# Mutating a minibinder against a Vibrionaceae Vgr protein

The target was the Gp5/Type VI secretion system Vgr protein OB-fold domain-containing protein from Vibrionaceae.

Target sequence: MVKLVGESLPLIPLILQQFSQWGACQCDVIFPLQMYWERSILNTLSNSAEQTSKKQARIGWVKEIHPENHRVKVDFYGNAYGQPVWAVLGRGFTRSEIHLAIDNQLDCRIEFVGEDLDVPILTDIYLSLAEQQELVIKAKRVVLEGKEEVTIRSGEVATKFSGNDGRITTKATHISSRAEKVHKIQGSKITLN

Starting binder: NRPPMSRRDLIQFVRIQRRVEDAFNGGKPMSQAEIIAGLREMRRLAQDPYDMDWVERSLRAVQ

The predicted pose of the binder on its target:
């Protein structure tokens, strides 16, 4: 009589040891049941993974990006998990685009594989800035290029870059410019007062 | 350098991970045997140290 070891599954009684003496009975009973269970759950997951359901598209947000893969963690309306979940990318997204979505909590379109909500797909990032109270842009390099002009404005205070004229115009009630070391001002003509 | 997961394998990895996490957070239950089988399939699919580390830590937590 062989004792069952405590760390193994509690579903392995002494009767299974008797089957192993036949070379088949205990192992066959346990092995087929475990293989059936594993095969059944894996088959279910595999079959659902081959389909995308557009009936369940939702608004969501990107929370983080996978350090080594093109995956993102997302949250979305109706997320019963209670915290962000991994999603696959449904389109080509640049890492800068994804970081913009994270930093500014942009609304995104979330679809799902199959008719189930267990594999989200990020399909779109909505770049609507009209109702943002704050916009944060972080990058090693930021380029703002307007084909004709670029204006940076806060109320009546503005700086305008006019490419057509080769002109930079700054209008404000007060302008302060300070350099800790060199502050160089050069031009063929400089007018003060 | 290992090749990245195919799209099919990536979806399967994410699905299993989501299902296991849902069980841990009080969602649809899974038995310990079901969780271990799912984590072993994820281990087979994992292609980078980040994913492998997550799977191995999860296996240690449930065993």
């Amino acid at each position: 009589m062989v004792k069952l070891v405590g760390e193994s599954l509690p579903l392995i009684p002494l009767i299974l040891q008797q089957f192993s003496q036949w070379g088949a009975c205990q192992c066959d009973v346990i092995f087929p049941l475990q293989m059936y269970w594993e095969r059944s759950i894996l088959n279910t997951l595999s079959n659902s993974a081959e389909q995308t359901s557009k009936k369940q598209a939702r608004i969501g947000w990107v929370k983080e990006i996978h350090p080594e893969n093109h995956r993102v963690k997302v949250d979305f309306y109706g997320n019963a998990y209670g915290q962000p979940v991994w999603a696959v990318l449904g389109r080509g997204f640049t890492r800068s685009e994804i970081h913009l979505a994270i930093d500014n909590q942009l609304d995104c379109r979330i679809e799902f594989v199959g008719e189930d909500l267990d594999v989200p797909i990020l399909t779109d990032i909505y770049l609507s800035l009209a109702e943002q109270q704050e916009l944060v842009i972080k990058a090693k390099r930021v380029v703002l290029e307007g084909k004709e002009e670029v204006t940076i404005r806060s109320g009546e205070v503005a700086t305008k870059f006019s490419g057509n004229d080769g002109r930079i115009t700054t209008k404000a009630t007060h302008i302060s410019s300070r350099a800790e070391k060199v502050h160089k001002i050069q031009g063929s003509k400089i007018t003060l007062n | 350098n290992r090749p990245p997961m195919s799209r099919r394998d990536l979806i399967q990895f994410v699905r299993i991970q989501r299902r296991v996490e849902d069980a841990f957070n009080g969602g649809k239950p899974m038995s310990q045997a079901e969780i271990i089988a799912g984590l072993r399939e994820m281990r087979r699919l994992a292609q980078d140290p980040y994913d492998m580390d997550w799977v191995e830590r999860s296996l240690r937590a449930v065993q």

Every structure and binding outcome below was predicted by computer, and none was measured.

## Round 1: p.Glu21Lys and p.Glu41Lys

Two binder glutamates became lysines: Glu21 in helix 1, which grazed target Tyr81, and Glu41 in helix 2, which rested on target Leu42. The model suggested that the pair greatly hindered recognition, and it was dropped. No reliable pose emerged. The swing toward positive charge may have been responsible, but neither site was tested alone.

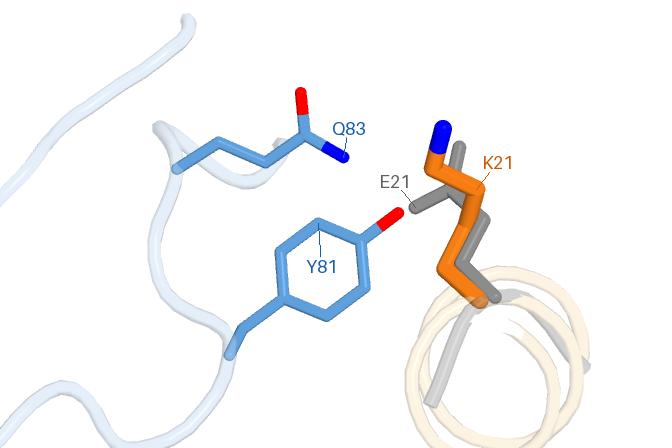
p.Glu21Lys on the earlier pose near target Tyr81 and Gln83, with the old side chain gray, the new one orange and target residues blue. These views use one predicted model apiece and draw its polar contacts as dashes; a bond that most other predictions lack is treated as absent in the text.

## Round 2: p.Arg7Ala and p.Asp51Ile

Binder Arg7 in helix 1 brushed target Leu89 and Ile121, while Asp51 in helix 3 hydrogen-bonded to target His66 and formed a salt bridge with Arg71. My prediction was that alanine and isoleucine weakened binding severely, so neither was kept. The variant could not be placed with confidence. Isoleucine can make neither of aspartate's polar interactions, a plausible cause.

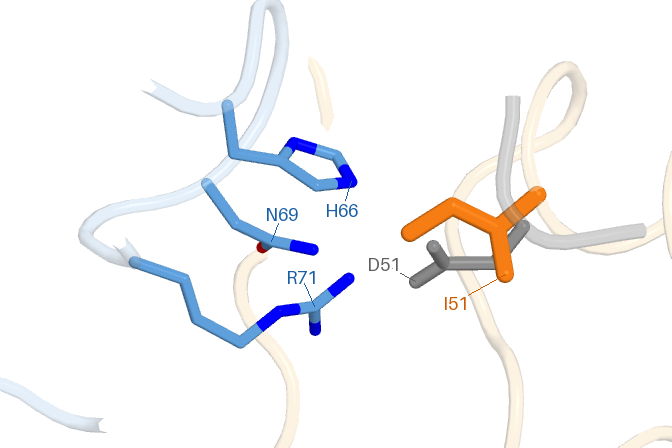
p.Asp51Ile on the earlier pose, with target His66, Asn69 and Arg71.

## Round 3: p.Gln17Met and p.Asp51Ser

Binder Gln17 in helix 1, which just reached target Trp86, became methionine, and Asp51, the partner of target His66 and Arg71, became serine. As modelled, this rendered the binder far less sticky, and it was discarded. No dependable pose resulted. Serine is polar but short and uncharged, so the two Asp51 replacements hinted that the carboxylate mattered, although each had a companion mutation.

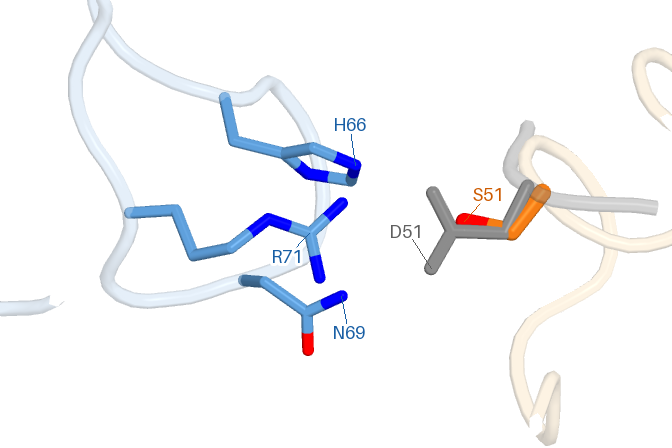
p.Asp51Ser on the earlier pose, with target His66, Asn69 and Arg71.

## Round 4: p.Ile35Trp and p.Arg40Tyr

Binder Ile35 and Arg40, both in helix 2, had no lasting target contact. The two aromatics, when placed in the working design, left predicted binding about where it was and were not adopted. The pose moved, but neither ring found a steady partner, which probably explained why the extra bulk brought nothing.

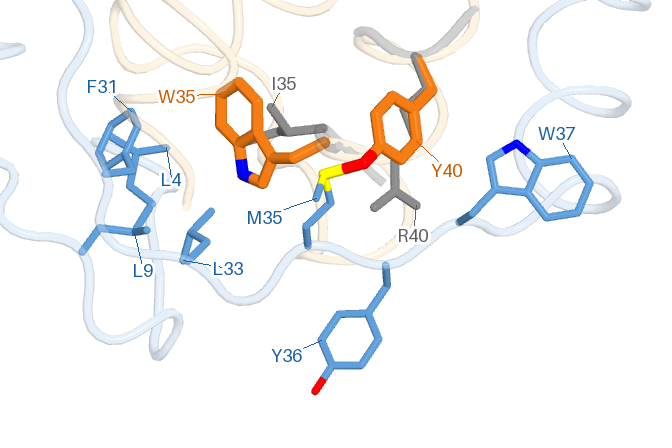
p.Ile35Trp and p.Arg40Tyr, with the old binder laid onto the new pose and target residues including Phe31, Tyr36 and Trp37.

## Round 5: p.Asn25His and p.Ser31Val

Neither binder Asn25 in helix 1 nor Ser31 in a loop touched the target consistently. The histidine and valine form was predicted to perform worse than the working design and was set aside. It gave no trustworthy pose, and the earlier contacts did not explain the decline.

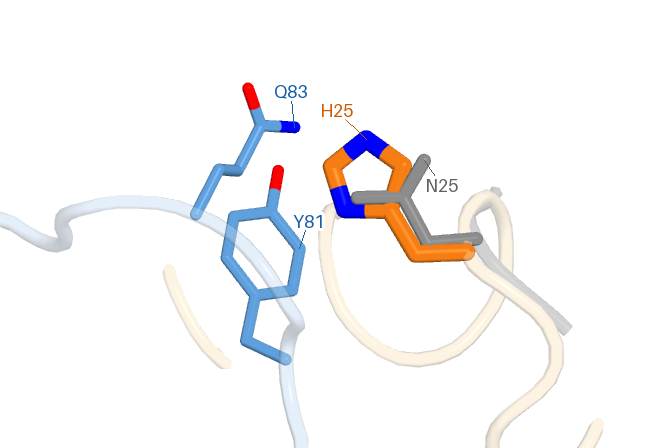
p.Asn25His on the earlier pose, with target Tyr81 and Gln83.

## Round 6: p.Glu21Leu and p.Ser31Met

Hydrophobic residues replaced binder Glu21, at the edge of target Tyr81, and Ser31, which lacked a steady partner. The model suggested that these mutations hindered recognition, so the working design stood. The variant's placement was uncertain. Both positions had now appeared in two unfavorable pairs, and either could have been responsible.

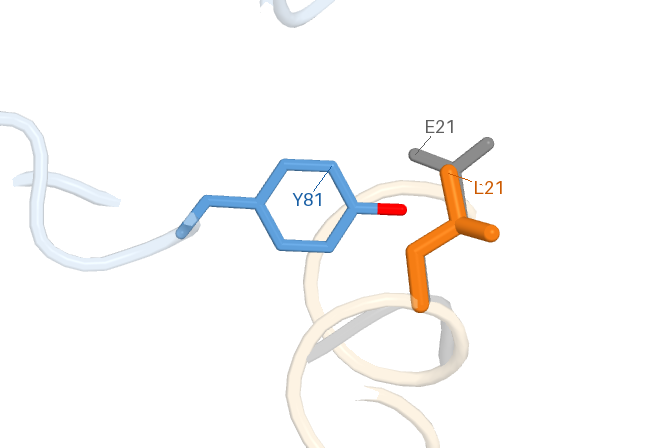
p.Glu21Leu on the earlier pose, beside target Tyr81.

## Round 7: p.Arg18Glu and p.Ala33Met

Binder Arg18 in helix 1 lay against target Tyr81 and Asp118, whereas Ala33 in helix 2 made no regular contact. My prediction was that glutamate and methionine left binding essentially unchanged, and neither was retained.

In a shifted pose, Glu18 skimmed target Val85 and Trp86, and Met33 met target Trp37. Binder Gln17 settled on target Trp86 and binder Asn25 on target Gln83, while binder Ile11 left target Val88. Gains may have offset losses, and Arg18 appeared replaceable.

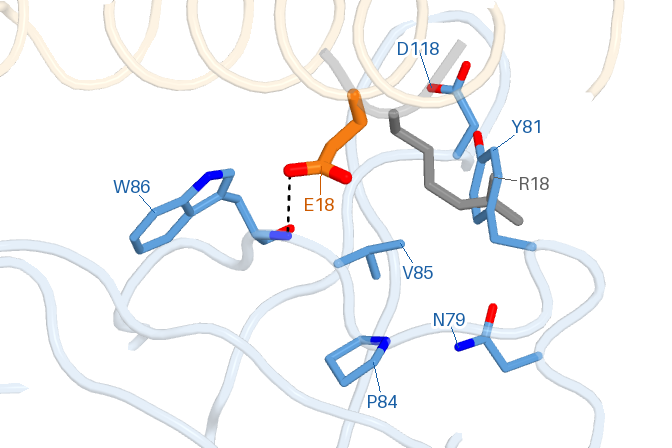
p.Arg18Glu among target Tyr81, Val85, Trp86 and Asp118.

## Round 8: p.Gln17Asn and p.Glu34Gln

Binder Gln17, lightly touching target Trp86, was shortened, and Glu34 in helix 2, with no stable contact, lost its charge. In the computation, this rendered the binder much less sticky, and the pair was rejected. No convincing pose was found. Glutamine's reach may have mattered, though so faint a contact hardly explained so large a loss.

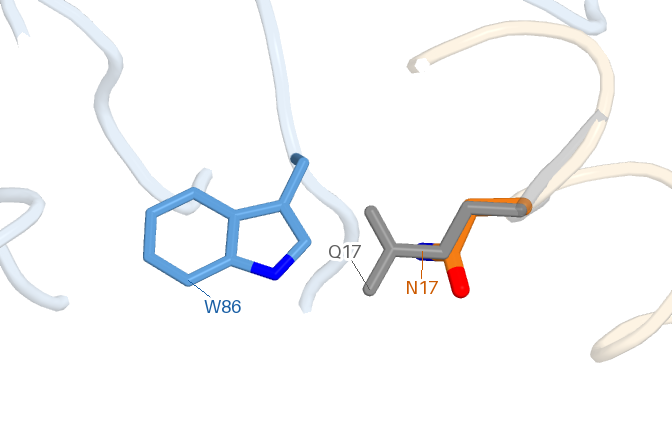
p.Gln17Asn on the earlier pose, beside target Trp86.

## Round 9: p.Lys28Arg and p.Gln47Arg

Binder loop residues Lys28 and Gln47 had no persistent target contacts. Arginines at both sites, when placed in the working design, shifted predicted binding favorably, and both were carried forward. The pose changed and Arg28 formed a salt bridge with target Asp118, while Arg47 stayed unengaged. Arginine's long side chain and broad guanidinium group suit a carboxylate, but the gain could not be assigned to either mutation alone.

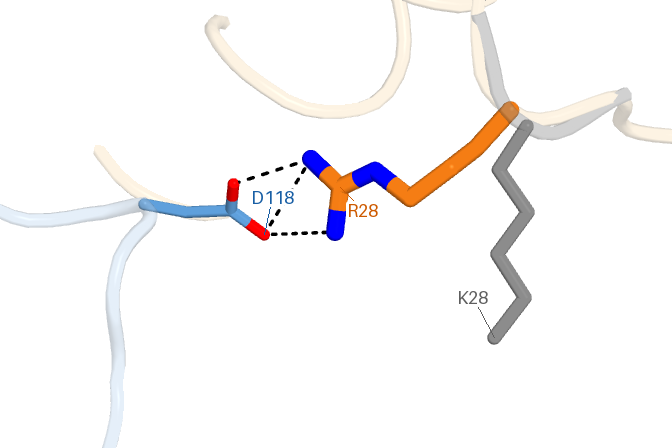
p.Lys28Arg and target Asp118, with the old binder laid onto the new pose.

## Round 10: p.Glu21Arg and p.Asn25Tyr

In the new working design, binder Glu21 and Asn25 both leaned on and hydrogen-bonded to target Tyr81, and Asn25 also met target Leu4. The arginine and tyrosine form was predicted to perform far worse and was dropped. It had no reliable pose. The larger side chains may have disrupted the polar fit around Tyr81.

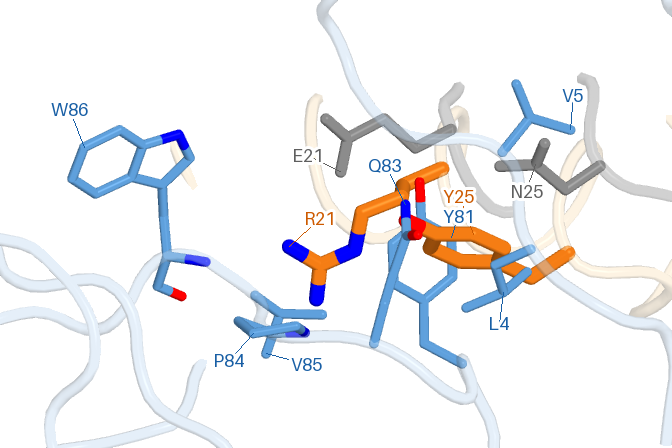
p.Asn25Tyr and p.Glu21Arg on the earlier pose, with target Leu4, Tyr81, Gln83 and Trp86.

## Round 11: p.Arg18Asn and p.Gln32Leu

Binder Arg18 rested on target Tyr81, Val85 and Asp118, and Gln32 in helix 2 on target Phe19. The model suggested that asparagine and leucine greatly enhanced recognition, and both joined the working design.

The binder repositioned, with Asn18 nestled against target Tyr81 and Trp86 and hydrogen-bonded to the backbone of Trp86 and Asp118. Leu32 had no steady contact. Binder Gln17 now lay on target Trp86 and hydrogen-bonded to it and Arg71, although binder Leu10, Ile11 and Glu21 lost their packing against target Arg71, Val88 and Tyr81, respectively. A compact amide able to donate and accept hydrogen bonds probably seated helix 1 better, though Leu32 may also have contributed.

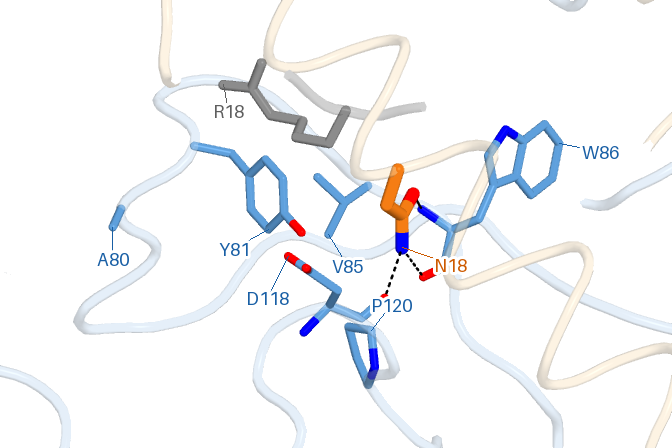
p.Arg18Asn among target Tyr81, Val85, Trp86 and Asp118.

## Round 12: p.Asn18Tyr and p.Pro29Phe

Aromatics replaced binder Asn18, which held the target backbone at Trp86 and Asp118, and Pro29, an unengaged loop residue. My prediction was that they weakened binding sharply, and they were discarded.

Tyr18 lay against target Tyr81 and Asp118 without the backbone bonds, and Phe29 found no partner. In the altered pose, binder Gln17 lost its hydrogen bonds and Asn25 left target Gln83. Renewed packing by binder Leu10 and Ile11, and Leu32 meeting target Phe19, apparently could not replace that polar network.

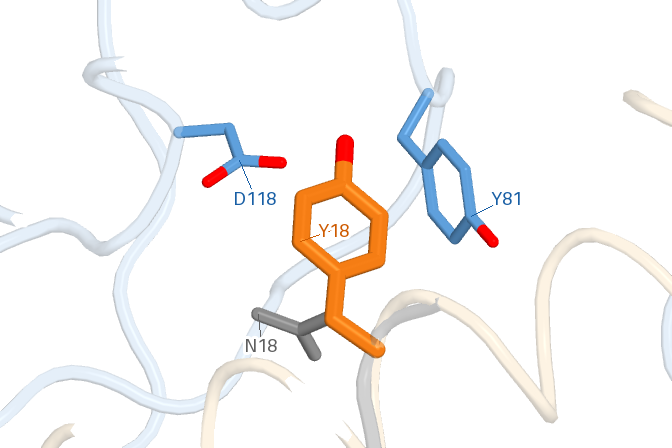
p.Asn18Tyr near target Tyr81 and Asp118, with the old binder laid onto the new pose.

## Round 13: p.Phe24Tyr and p.Leu32Arg

Binder Phe24 in helix 1 grazed target Ile15, and Leu32 had no regular partner. As modelled, tyrosine and arginine rendered the binder neither appreciably more nor less sticky, so the working design stayed. The pose moved and neither residue engaged the target steadily, suggesting that position 32 did not require leucine.

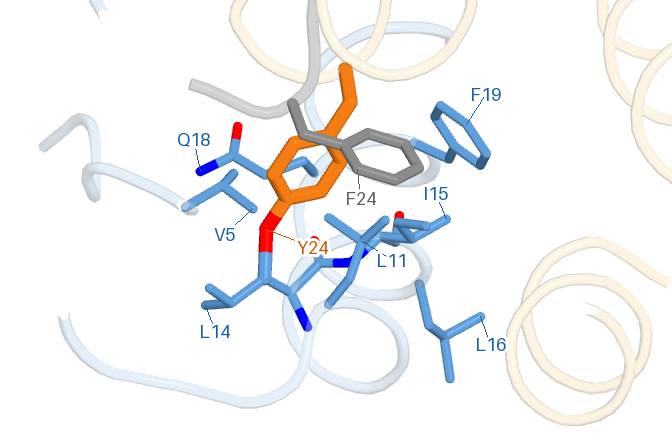
p.Phe24Tyr with target residues including Leu11, Ile15 and Phe19.

## Round 14: p.Arg28Lys and p.Ala61Arg

Binder Arg28 hydrogen-bonded to target Tyr81 and paired with Asp118, while Ala61 in helix 3 made no lasting contact. The two mutations, when placed in the working design, left predicted binding roughly where it was and were not kept. Neither Lys28 nor Arg61 held the target in the shifted pose. The salt bridge therefore seemed dispensable here, unless Arg61 compensated indirectly.

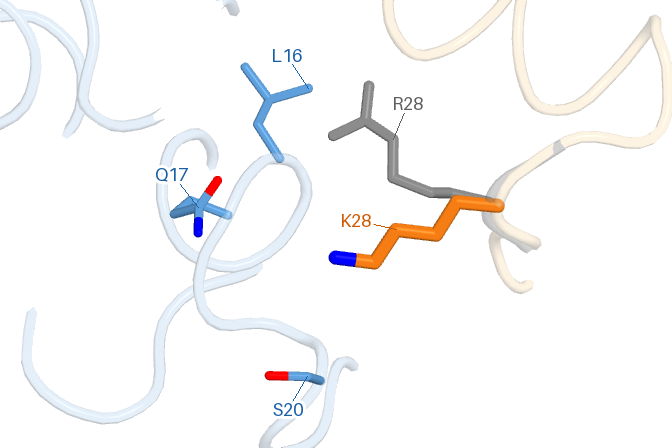
p.Arg28Lys with target Leu16, Gln17 and Ser20, the old binder laid onto the new pose.

## Round 15: p.Val14Ala and p.Tyr50Met

Binder Val14 in helix 1 sat against target Trp86 and Val88, and Tyr50 in helix 3 against target His66 and Pro67. The alanine and methionine form was predicted to perform worse than the working design and was rejected.

Ala14 only brushed target Arg71, Trp86, Val88 and Val119, and Met50 kept just Pro67. Among other rearrangements, binder Gln17 lost its hydrogen bond to target Arg71, while Asn25 gained one to target Gln83. Thinner packing at either mutated site was a likely cause.

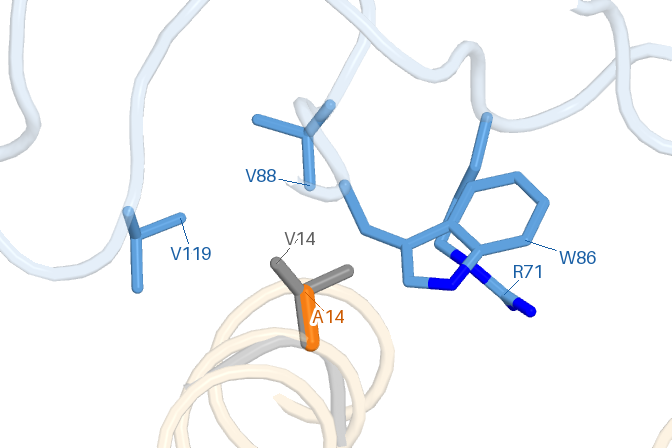
p.Val14Ala near target Arg71, Trp86, Val88 and Val119, with the old binder laid onto the new pose.

## Round 16: p.Asn18Trp and p.Glu21Met

Binder Asn18 bonded to the target backbone at Trp86 and Asp118, and Glu21 now formed a salt bridge with target Lys73. The model suggested that tryptophan and methionine severely hindered recognition, and neither was adopted. No credible pose remained. Tryptophan was probably too bulky for asparagine's site, and methionine could not pair with a charge.

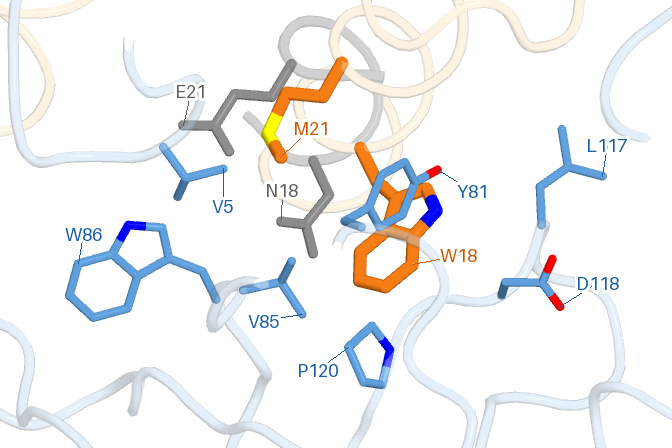
p.Asn18Trp and p.Glu21Met among target Tyr81, Val85, Trp86 and Asp118.

## The resulting design and what the predictions favored

The best design carried p.Arg18Asn, p.Lys28Arg, p.Gln32Leu and p.Gln47Arg, and was predicted to bind far better than the start.

Final binder: NRPPMSRRDLIQFVRIQNRVEDAFNGGRPMSLAEIIAGLREMRRLARDPYDMDWVERSLRAVQ

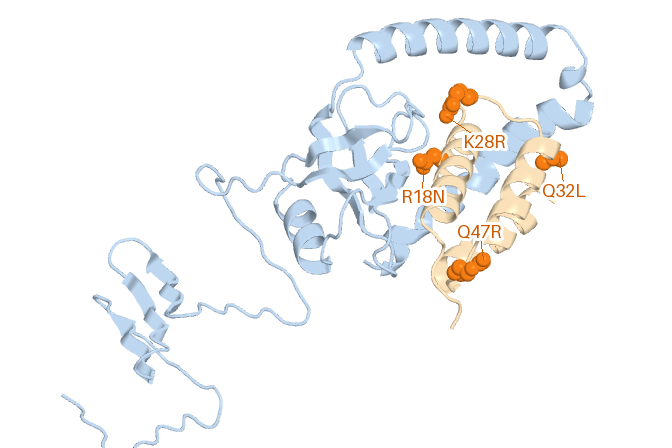
The final complex, with the target pale blue, the binder pale orange and side chains that differ from the start as orange spheres.

The predictions favored a helix 1 that combined hydrophobic packing with well-fitted polar groups. Binder Leu10, Ile11 and Val14 covered target Trp86, Val88, Val113 and Val119. Beside them, the amides of binder Gln17 and Asn18 bonded to target Arg71, Trp86 and the Asp118 backbone, and acidic Glu21 met target Lys73. In helix 3, the model favored keeping aromatic Tyr50 against target His66 and Pro67, and acidic Asp51 against His66 and Arg71. Binder positions 24, 28 and 32 appeared more tolerant.

Because mutations came in pairs, each single-site preference remained an inference. With that limit, the predictions argued against aromatic bulk at binder positions 18 and 25, replacing Gln17, removing the acids at 21 or 51, and trimming Val14 and Tyr50 together.